Side-chain changes in a minibinder against a Streptomyces ricin B lectin domain

The surface this binder covers is mostly loop, with a short stretch of strand, and it presents tryptophan and tyrosine rings beside a turn rich in glycine and proline. It belongs to a ricin B lectin domain-containing protein from Streptomyces, and the sequence shown may be just one domain of it.

Target sequence: MLVTALAAAFALAAPGAGAAEPRSRAEAAPVKAAVGVGPFQVRNEGTGRCMGFPAGDDRTRVWNCTTEAYQLWDLVADGRGRYHMVTRRDGRCLAGYAQGPSGWATWLSTCDSSFSNVDQLWYVDPATQSGPARIANLFGRVLEPDRGWGGANESPVVTNDNQGLPNQKWTLKYIR

Starting binder, 73 residues: MPNSKDIIKFVFEILDQEGDKLKVIAYAYNKNEPDKPRDEKYMFVTPEELDAEVEEVKKFFPGVPVEVIDRRK

Predicted starting complex, target first:
């Protein structure tokens, strides 16, 4: 009875109304200071969906794209080429097992202001990521929507071995 | 605040089968919320691939119990 496979994932049919396209023009001069930049939609190439965290859990998923705060992220540099990805919904940081099994889900947790929590550090360059590119943790695994969900709305975002696939590439779109 | 060092066990639940592949969810139980496990990974795998997934978890989390529970009908 309780085996409700995700087939019961009901219709959050959201035709993510497409954010506009003007690209951020930060390529020429990335800021080295610890000041955050954003907000960005983080859109997945392979699914067309956006990374977000609506109220009710601490699990990050992809959704039909909107400009709601739960799908908006600020990138806060650690000063050494790595970033916190901070949700506009409540200011928490995206985390994933830096050294752990492949394909495991990410979550949100309180940002470690010292940038010592390796689970919260991501290689993502807001100044140069105008097209699809991977977002990798310190150990080379990359973010993707969980393939077991078939590209569906609400798929958890996981870290997996990099294979260069479209679903492992993301576009940062600045949202004014 | 999930922290990987606070995990007290993993449970792989086999939920369904299509052909030679099993639908499985891996759960982690945290010492601070032992009654509310978190779903860590969805799998659609053969039994041999499931065994490999279990062994990988044991490699990264030595000493943490890992259970496999069959809940197919």
């Amino acid at each position: 009875m309780l085996v409700t496979a995700l087939a019961a994932a009901f219709a959050l049919a959201a035709p993510g109304a497409g954010a506009a396209e003007p690209r951020s023009r930060a390529e020429a001069a990335p800021v080295k200071a610890a000041v955050g930049v954003g907000p960005f939609q983080v859109r997945n190439e392979g699914t067309g969906r956006c990374m977000g965290f609506p109220a009710g859990d601490d699990r990050t998923r992809v959704w039909n794209c909107t400009t709601e705060a739960y799908q908006l992220w600020d990138l806060v540099a650690d000063g050494r080429g790595r970033y916190h990805m901070v949700t506009r919904r409540d200011g928490r940081c995206l985390a994933g097992y830096a050294q752990g099994p492949s394909g495991w889900a990410t979550w949100l947790s309180t940002c470690d202001s010292s940038f010592s929590n390796v689970d919260q550090l991501w290689y993502v360059d807001p100044a140069t990521q105008s097209g699809p590119a991977r977002i990798a943790n310190l150990f080379g695994r990359v973010l993707e929507p969980d393939r077991g969900w078939g590209g569906a709305n609400e798929s958890p975002v996981v870290t997996n071995d990099n294979q260069g696939l479209p679903n492992q590439k993301w576009t940062l779109k600045y949202i004014r | 605040m999930p922290n990987s060092k606070d995990i007290i066990k993993f449970v792989f639940e086999i939920l369904d089968q299509e052909g030679d592949k099993l639908k499985v969810i891996a759960y982690a139980y945290n010492k601070n919320e032992p009654d509310k496990p978190r779903d860590e990974k969805y799998m659609f795998v053969t039994p041999e691939e499931l065994d490999a997934e279990v062994e990988e978890v044991k490699k990264f989390f030595p000493g943490v119990p890992v259970e496999v529970i069959d809940r197919r009908k």

All the structures and binding outcomes described here came from computation, and none was measured.

In the starting model, the binder's third strand ran alongside target residues 102 to 105, and its helix lay against target P101 and W104. Each variant was made from the working design, meaning the best so far, and compared with it.

A26W, in the binder's second strand, caused a large decrease in predicted affinity. The alanine had only grazed target W104, and with tryptophan there the binder could no longer be placed reliably. There was probably no room for so large a ring.

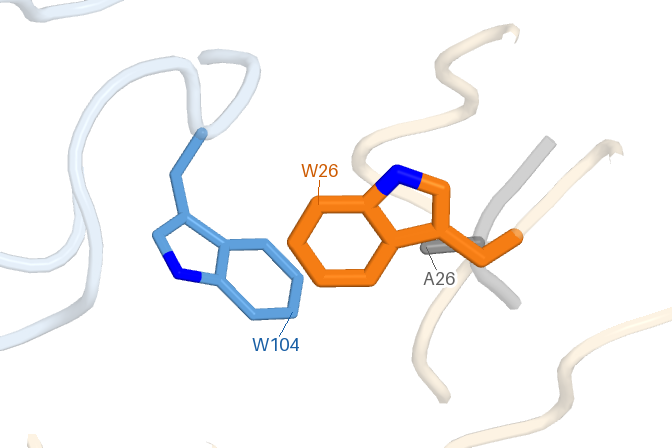
A26W beside target W104, with the old side chain in gray, the new one in orange and the target in blue. Here and below, any dashes link polar atoms that lie close in one sampled model; the description keeps to bonds found in a majority of the models.

With I7L, in the binder's N-terminal loop, predicted affinity decreased. Isoleucine had rested against target Y97, whereas leucine made no lasting contact and the binder shifted. The two are the same size, so the position of the branch seems to have mattered.

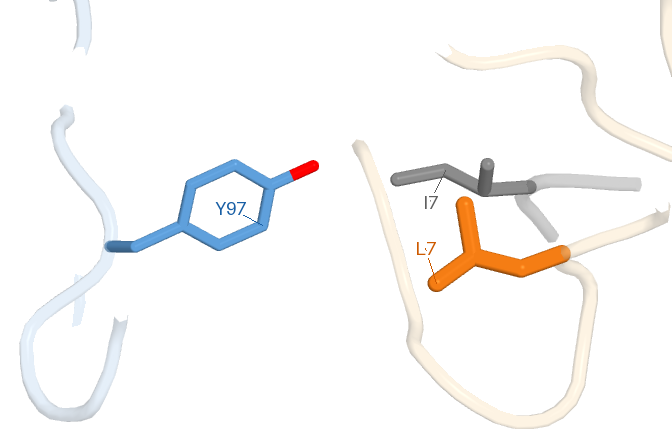
I7L with target Y97.

R38M, in the third strand, increased predicted affinity greatly. The arginine had sat close to another positive charge, target R59. Methionine lay against target W107 and hydrogen-bonded to R59 through its backbone. Relief of repulsion and new nonpolar packing are the likely reasons, though much else rearranged. Binder D39 lost its bonds to R59, and binder E40 its hydrogen bond to target Y97, while binder M1, S4 and A26 gained contacts with target T110, D119 and W104, respectively. This became the working design.

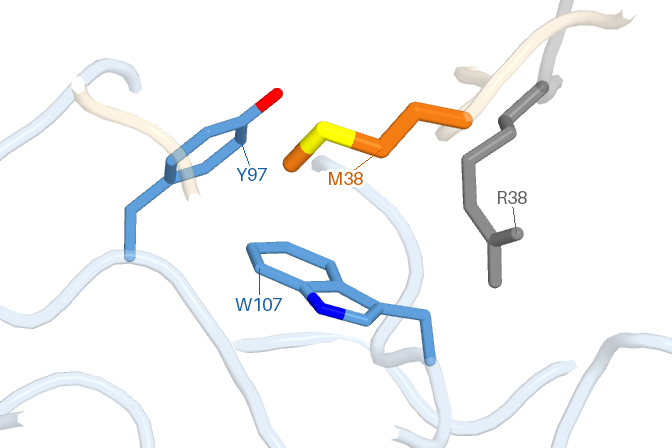
R38M with target Y97 and W107, the old binder laid onto the new pose.

Next door, D39T increased predicted affinity and was carried forward. Threonine preserved the aspartate's hydrogen bond to the target A105 backbone and its packing among target Y97, W104 and W107, but gave up a hydrogen bond to Y97. A neutral side chain presumably suited those rings better than a carboxylate, which is costly to strip of water. Elsewhere, the backbone of binder P37 bonded to target R59, and binder E56 let go of target S102 and R141.

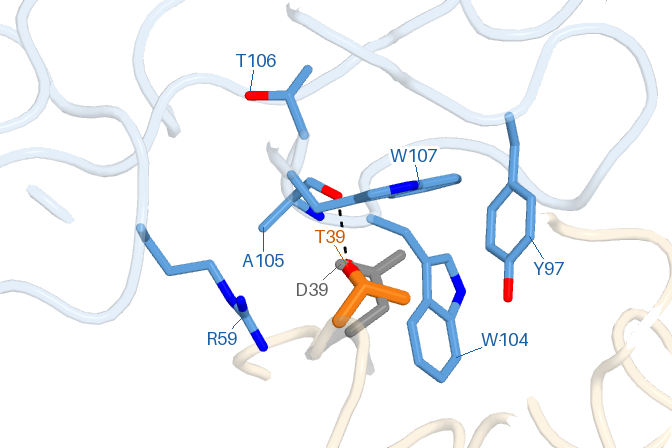
D39T among target R59, Y97, W104, A105, T106 and W107.

Y27F, in the second strand, left predicted affinity essentially unchanged. Either ring merely brushed target W104, so the hydroxyl appeared to contribute little. A salt bridge formed between binder K36 and target D58 without evident benefit, and tyrosine stayed.

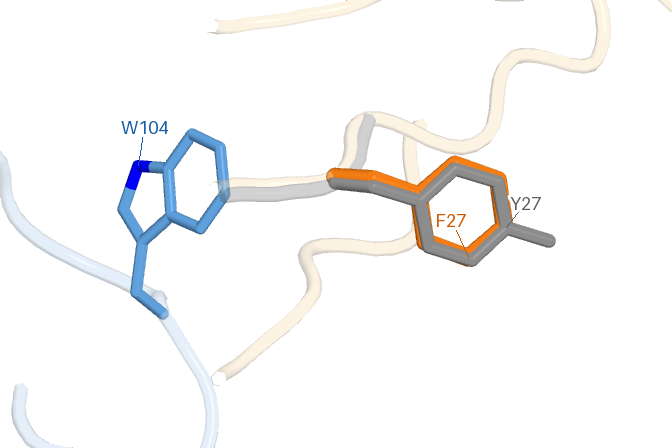
Y27F near target W104.

Predicted affinity held level with F60Y, in the helix. Tyrosine covered target Q99, G100 and P101 as phenylalanine had, and added a hydrogen bond to target R141. That bond may only have replaced one to water, and the change was not kept.

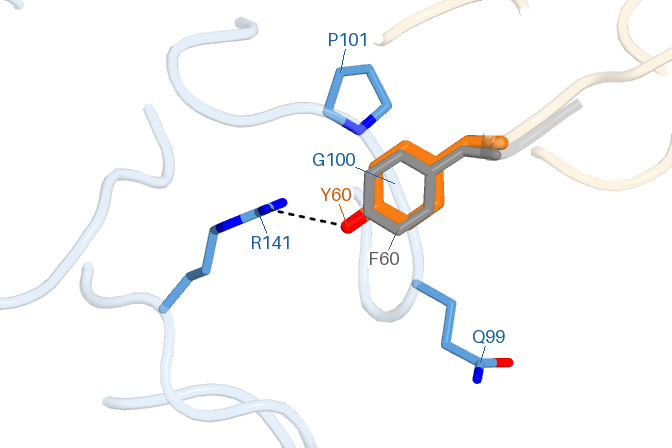
F60Y with target Q99, G100, P101 and R141.

K41S, in the third strand, decreased predicted affinity. Lysine had stretched across target G103 and W104 and hydrogen-bonded to the backbone of target S102. Serine bonded to the G103 backbone instead and still touched W104, but probably covered too little surface. Binder V57 also came away from W104, although binder E56 regained its salt bridge with target R141.

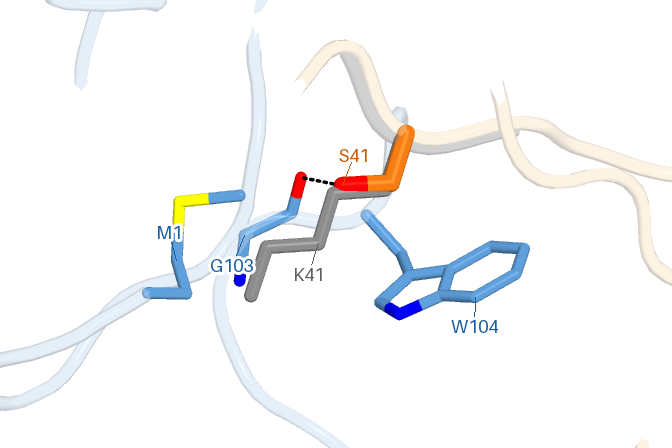
K41S with target M1, G103 and W104, the old binder laid onto the new pose.

At the same position, K41I decreased predicted affinity sharply. No dependable bound arrangement emerged, so there were no new contacts to inspect. Taken with the serine result, this suggests that the site suits a long, unbranched chain with a polar tip. Lysine remained.

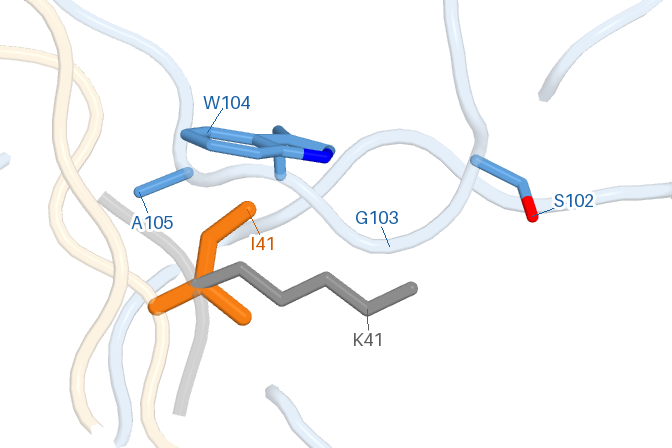
K41I with target S102, G103, W104 and A105, the variant laid onto the earlier design's pose.

Back in the helix, F60M brought a decrease in predicted affinity. Methionine reached target G100 and P101 but not Q99, and the binder moved. Its E56 and V57 lost their hold on target P101 and W104, and new contacts, including binder A28 with W104, did not compensate. Since tyrosine was tolerated, a flat ring seems to fit this turn better than a flexible chain.

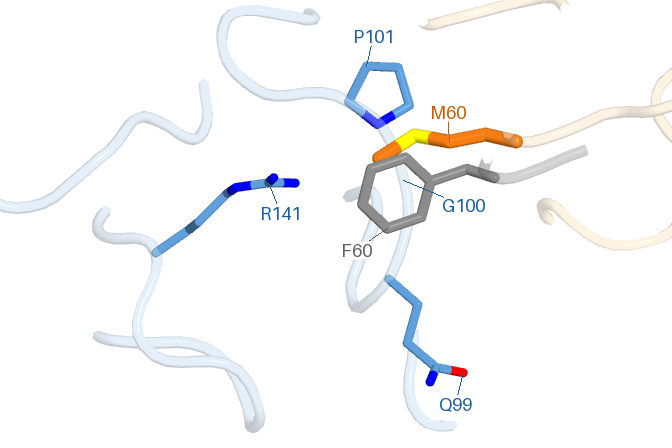
F60M with target Q99, G100, P101 and R141.

Predicted affinity increased with P2L, near the binder's N terminus. Proline had only skimmed target W107 and S109. Leucine settled against both and made a backbone hydrogen bond to W107, plausibly helped by having the amide hydrogen that proline lacks. Binder M1 moved from target T110 to D112 and N117, and binder N3 also bonded to N117. The change joined R38M and D39T in the working design.

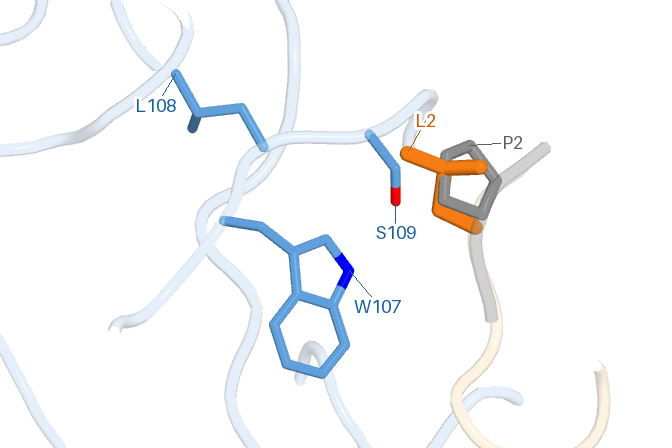
P2L with target W107, L108 and S109.

F44Y, in the third strand, made no appreciable difference to predicted affinity and was set aside. Neither ring engaged the target consistently, leaving the added hydroxyl without a partner there.

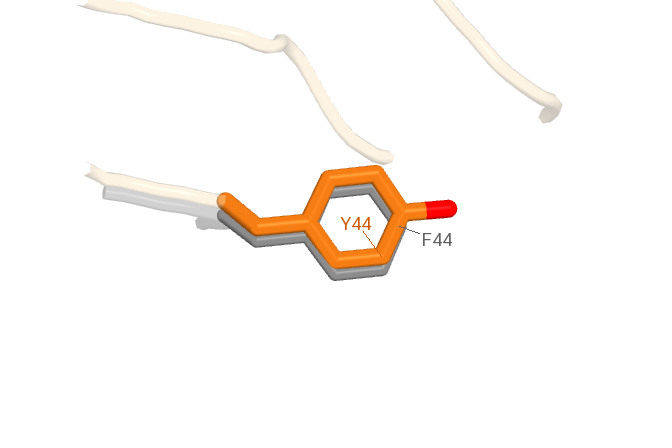
F44Y, with no target residue close enough to draw.

After N3D, in the N-terminal loop, predicted affinity was much the same. The hydrogen bond to target N117 disappeared, and the new carboxylate sat near the negative charge of target D119. Binder M1 also left N117, while binder L2 exchanged packing against target S109 for a backbone hydrogen bond. That bond may have offset the losses, but the contacts do not settle it. Asparagine was retained.

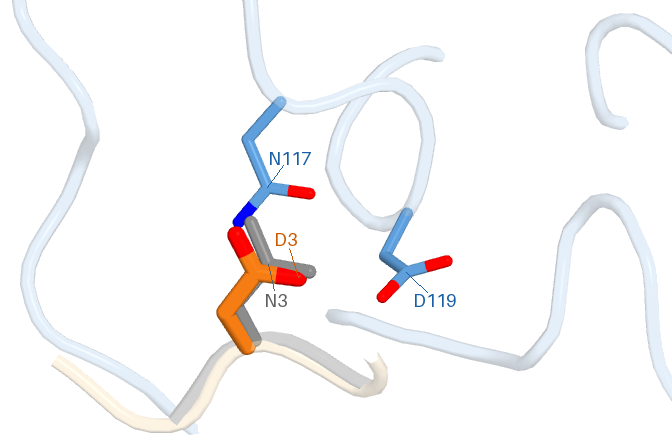
N3D with target N117 and D119.

One residue along, S4L produced a large decrease in predicted affinity. Serine had nestled against target Y97 and W107, bonding to target D119 through both backbone and side chain. Leucine scarcely reached D119. Binder M1 lost its contacts too, and binder L2 its backbone bond to W107, suggesting that the small polar residue had anchored the whole segment.

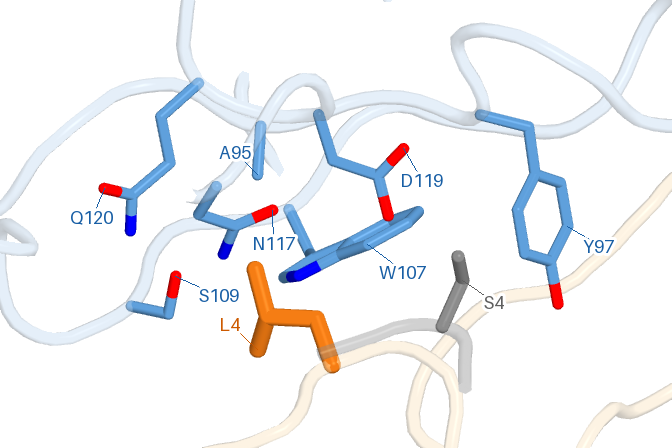
S4L amid target residues including Y97, W107, N117 and D119.

M1K, at the tip of the chain, had little effect on predicted affinity and was not adopted. Methionine had lain against target D112 and N117, whereas lysine made only glancing contact with target T110 as the binder shifted. The terminal side chain's packing was apparently dispensable.

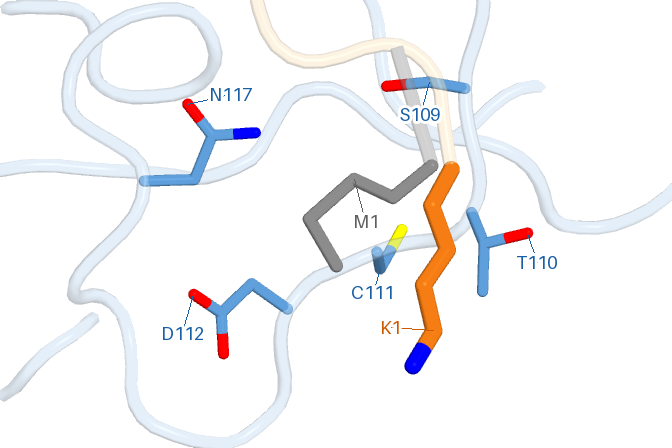
M1K with target S109, T110, C111, D112 and N117.

K36N, in the loop before the third strand, left predicted affinity about where it was. Asparagine lost the salt bridge to target D58 and put nothing in its place. Such bridges often contribute little when exposed to water, which may apply here. The working design kept lysine.

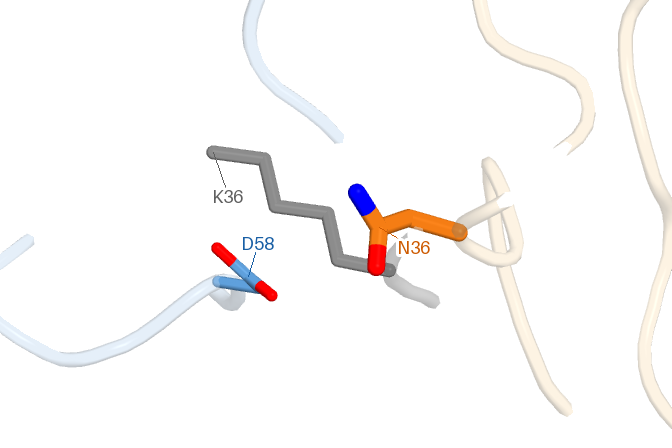
K36N near target D58.

Predicted affinity was steady with A52G, in the helix. Neither residue had a persistent contact with the target. Glycine tends to destabilize helices, but no cost showed in this comparison, and alanine stayed.

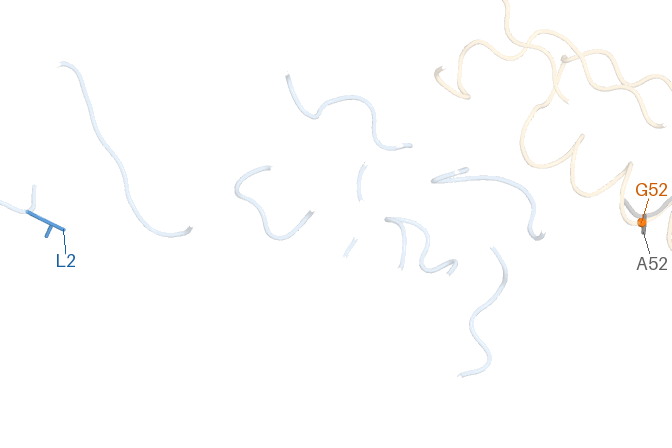
A52G with the target's L2.

The charge reversal E49R, also in the helix, gave no real change in predicted affinity and was dropped. Neither side chain held on to the target, which probably explains why the sign of the charge mattered so little.

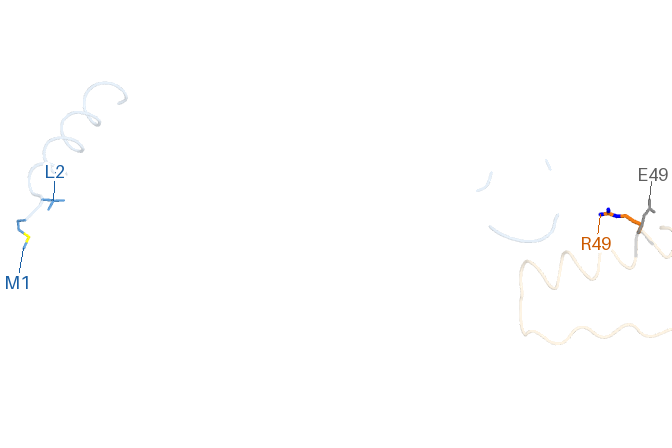
E49R with the target's M1 and L2.

V45A, in the third strand, yielded about the same predicted affinity. Neither valine nor alanine was a regular part of the interface. Binder E53 gained a hydrogen bond to target W104, but this brought no clear advantage, and valine was kept.

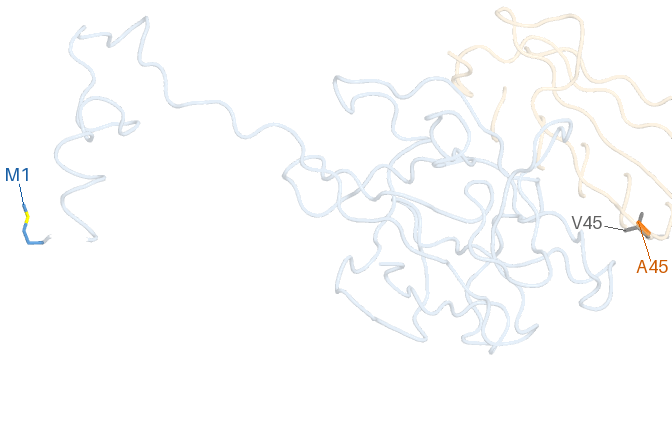
V45A with the target's M1.

The best design overall was P2L+R38M+D39T, with a confidently modelled interface and a large increase in predicted affinity over the start.

Final binder: MLNSKDIIKFVFEILDQEGDKLKVIAYAYNKNEPDKPMTEKYMFVTPEELDAEVEEVKKFFPGVPVEVIDRRK

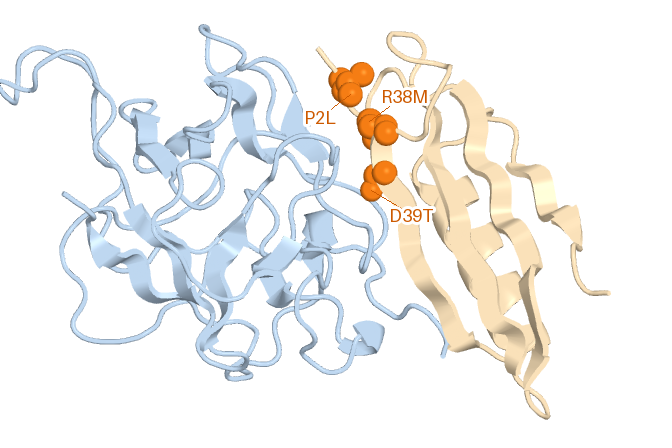
The final complex, with the target in pale blue, the binder in pale orange and the side chains changed by P2L+R38M+D39T as orange spheres.

The predictions favor a binder that covers target Y97, W104 and W107 with mostly uncharged side chains while hydrogen-bonding to the nearby backbone. On the binder's third strand, that means methionine at 38, threonine at 39 and a long lysine at 41, with E40 pairing with the target A105 backbone and forming a salt bridge to target R59. In the N-terminal loop they favor leucine at 2 against target W107, a small serine at 4 bonding to target D119, and isoleucine at 7 against target Y97. In the helix, position 60 does best with an aromatic ring over target Q99 to P101.

They argue against a positive charge at binder position 38, a carboxylate at 39, bulk at 4 or 26, a short or branched residue at 41, altered branching at 7 and loss of the ring at 60. Binder positions 1, 3, 27, 36, 44, 45, 49 and 52 each tolerated the one change tried, with no predicted gain.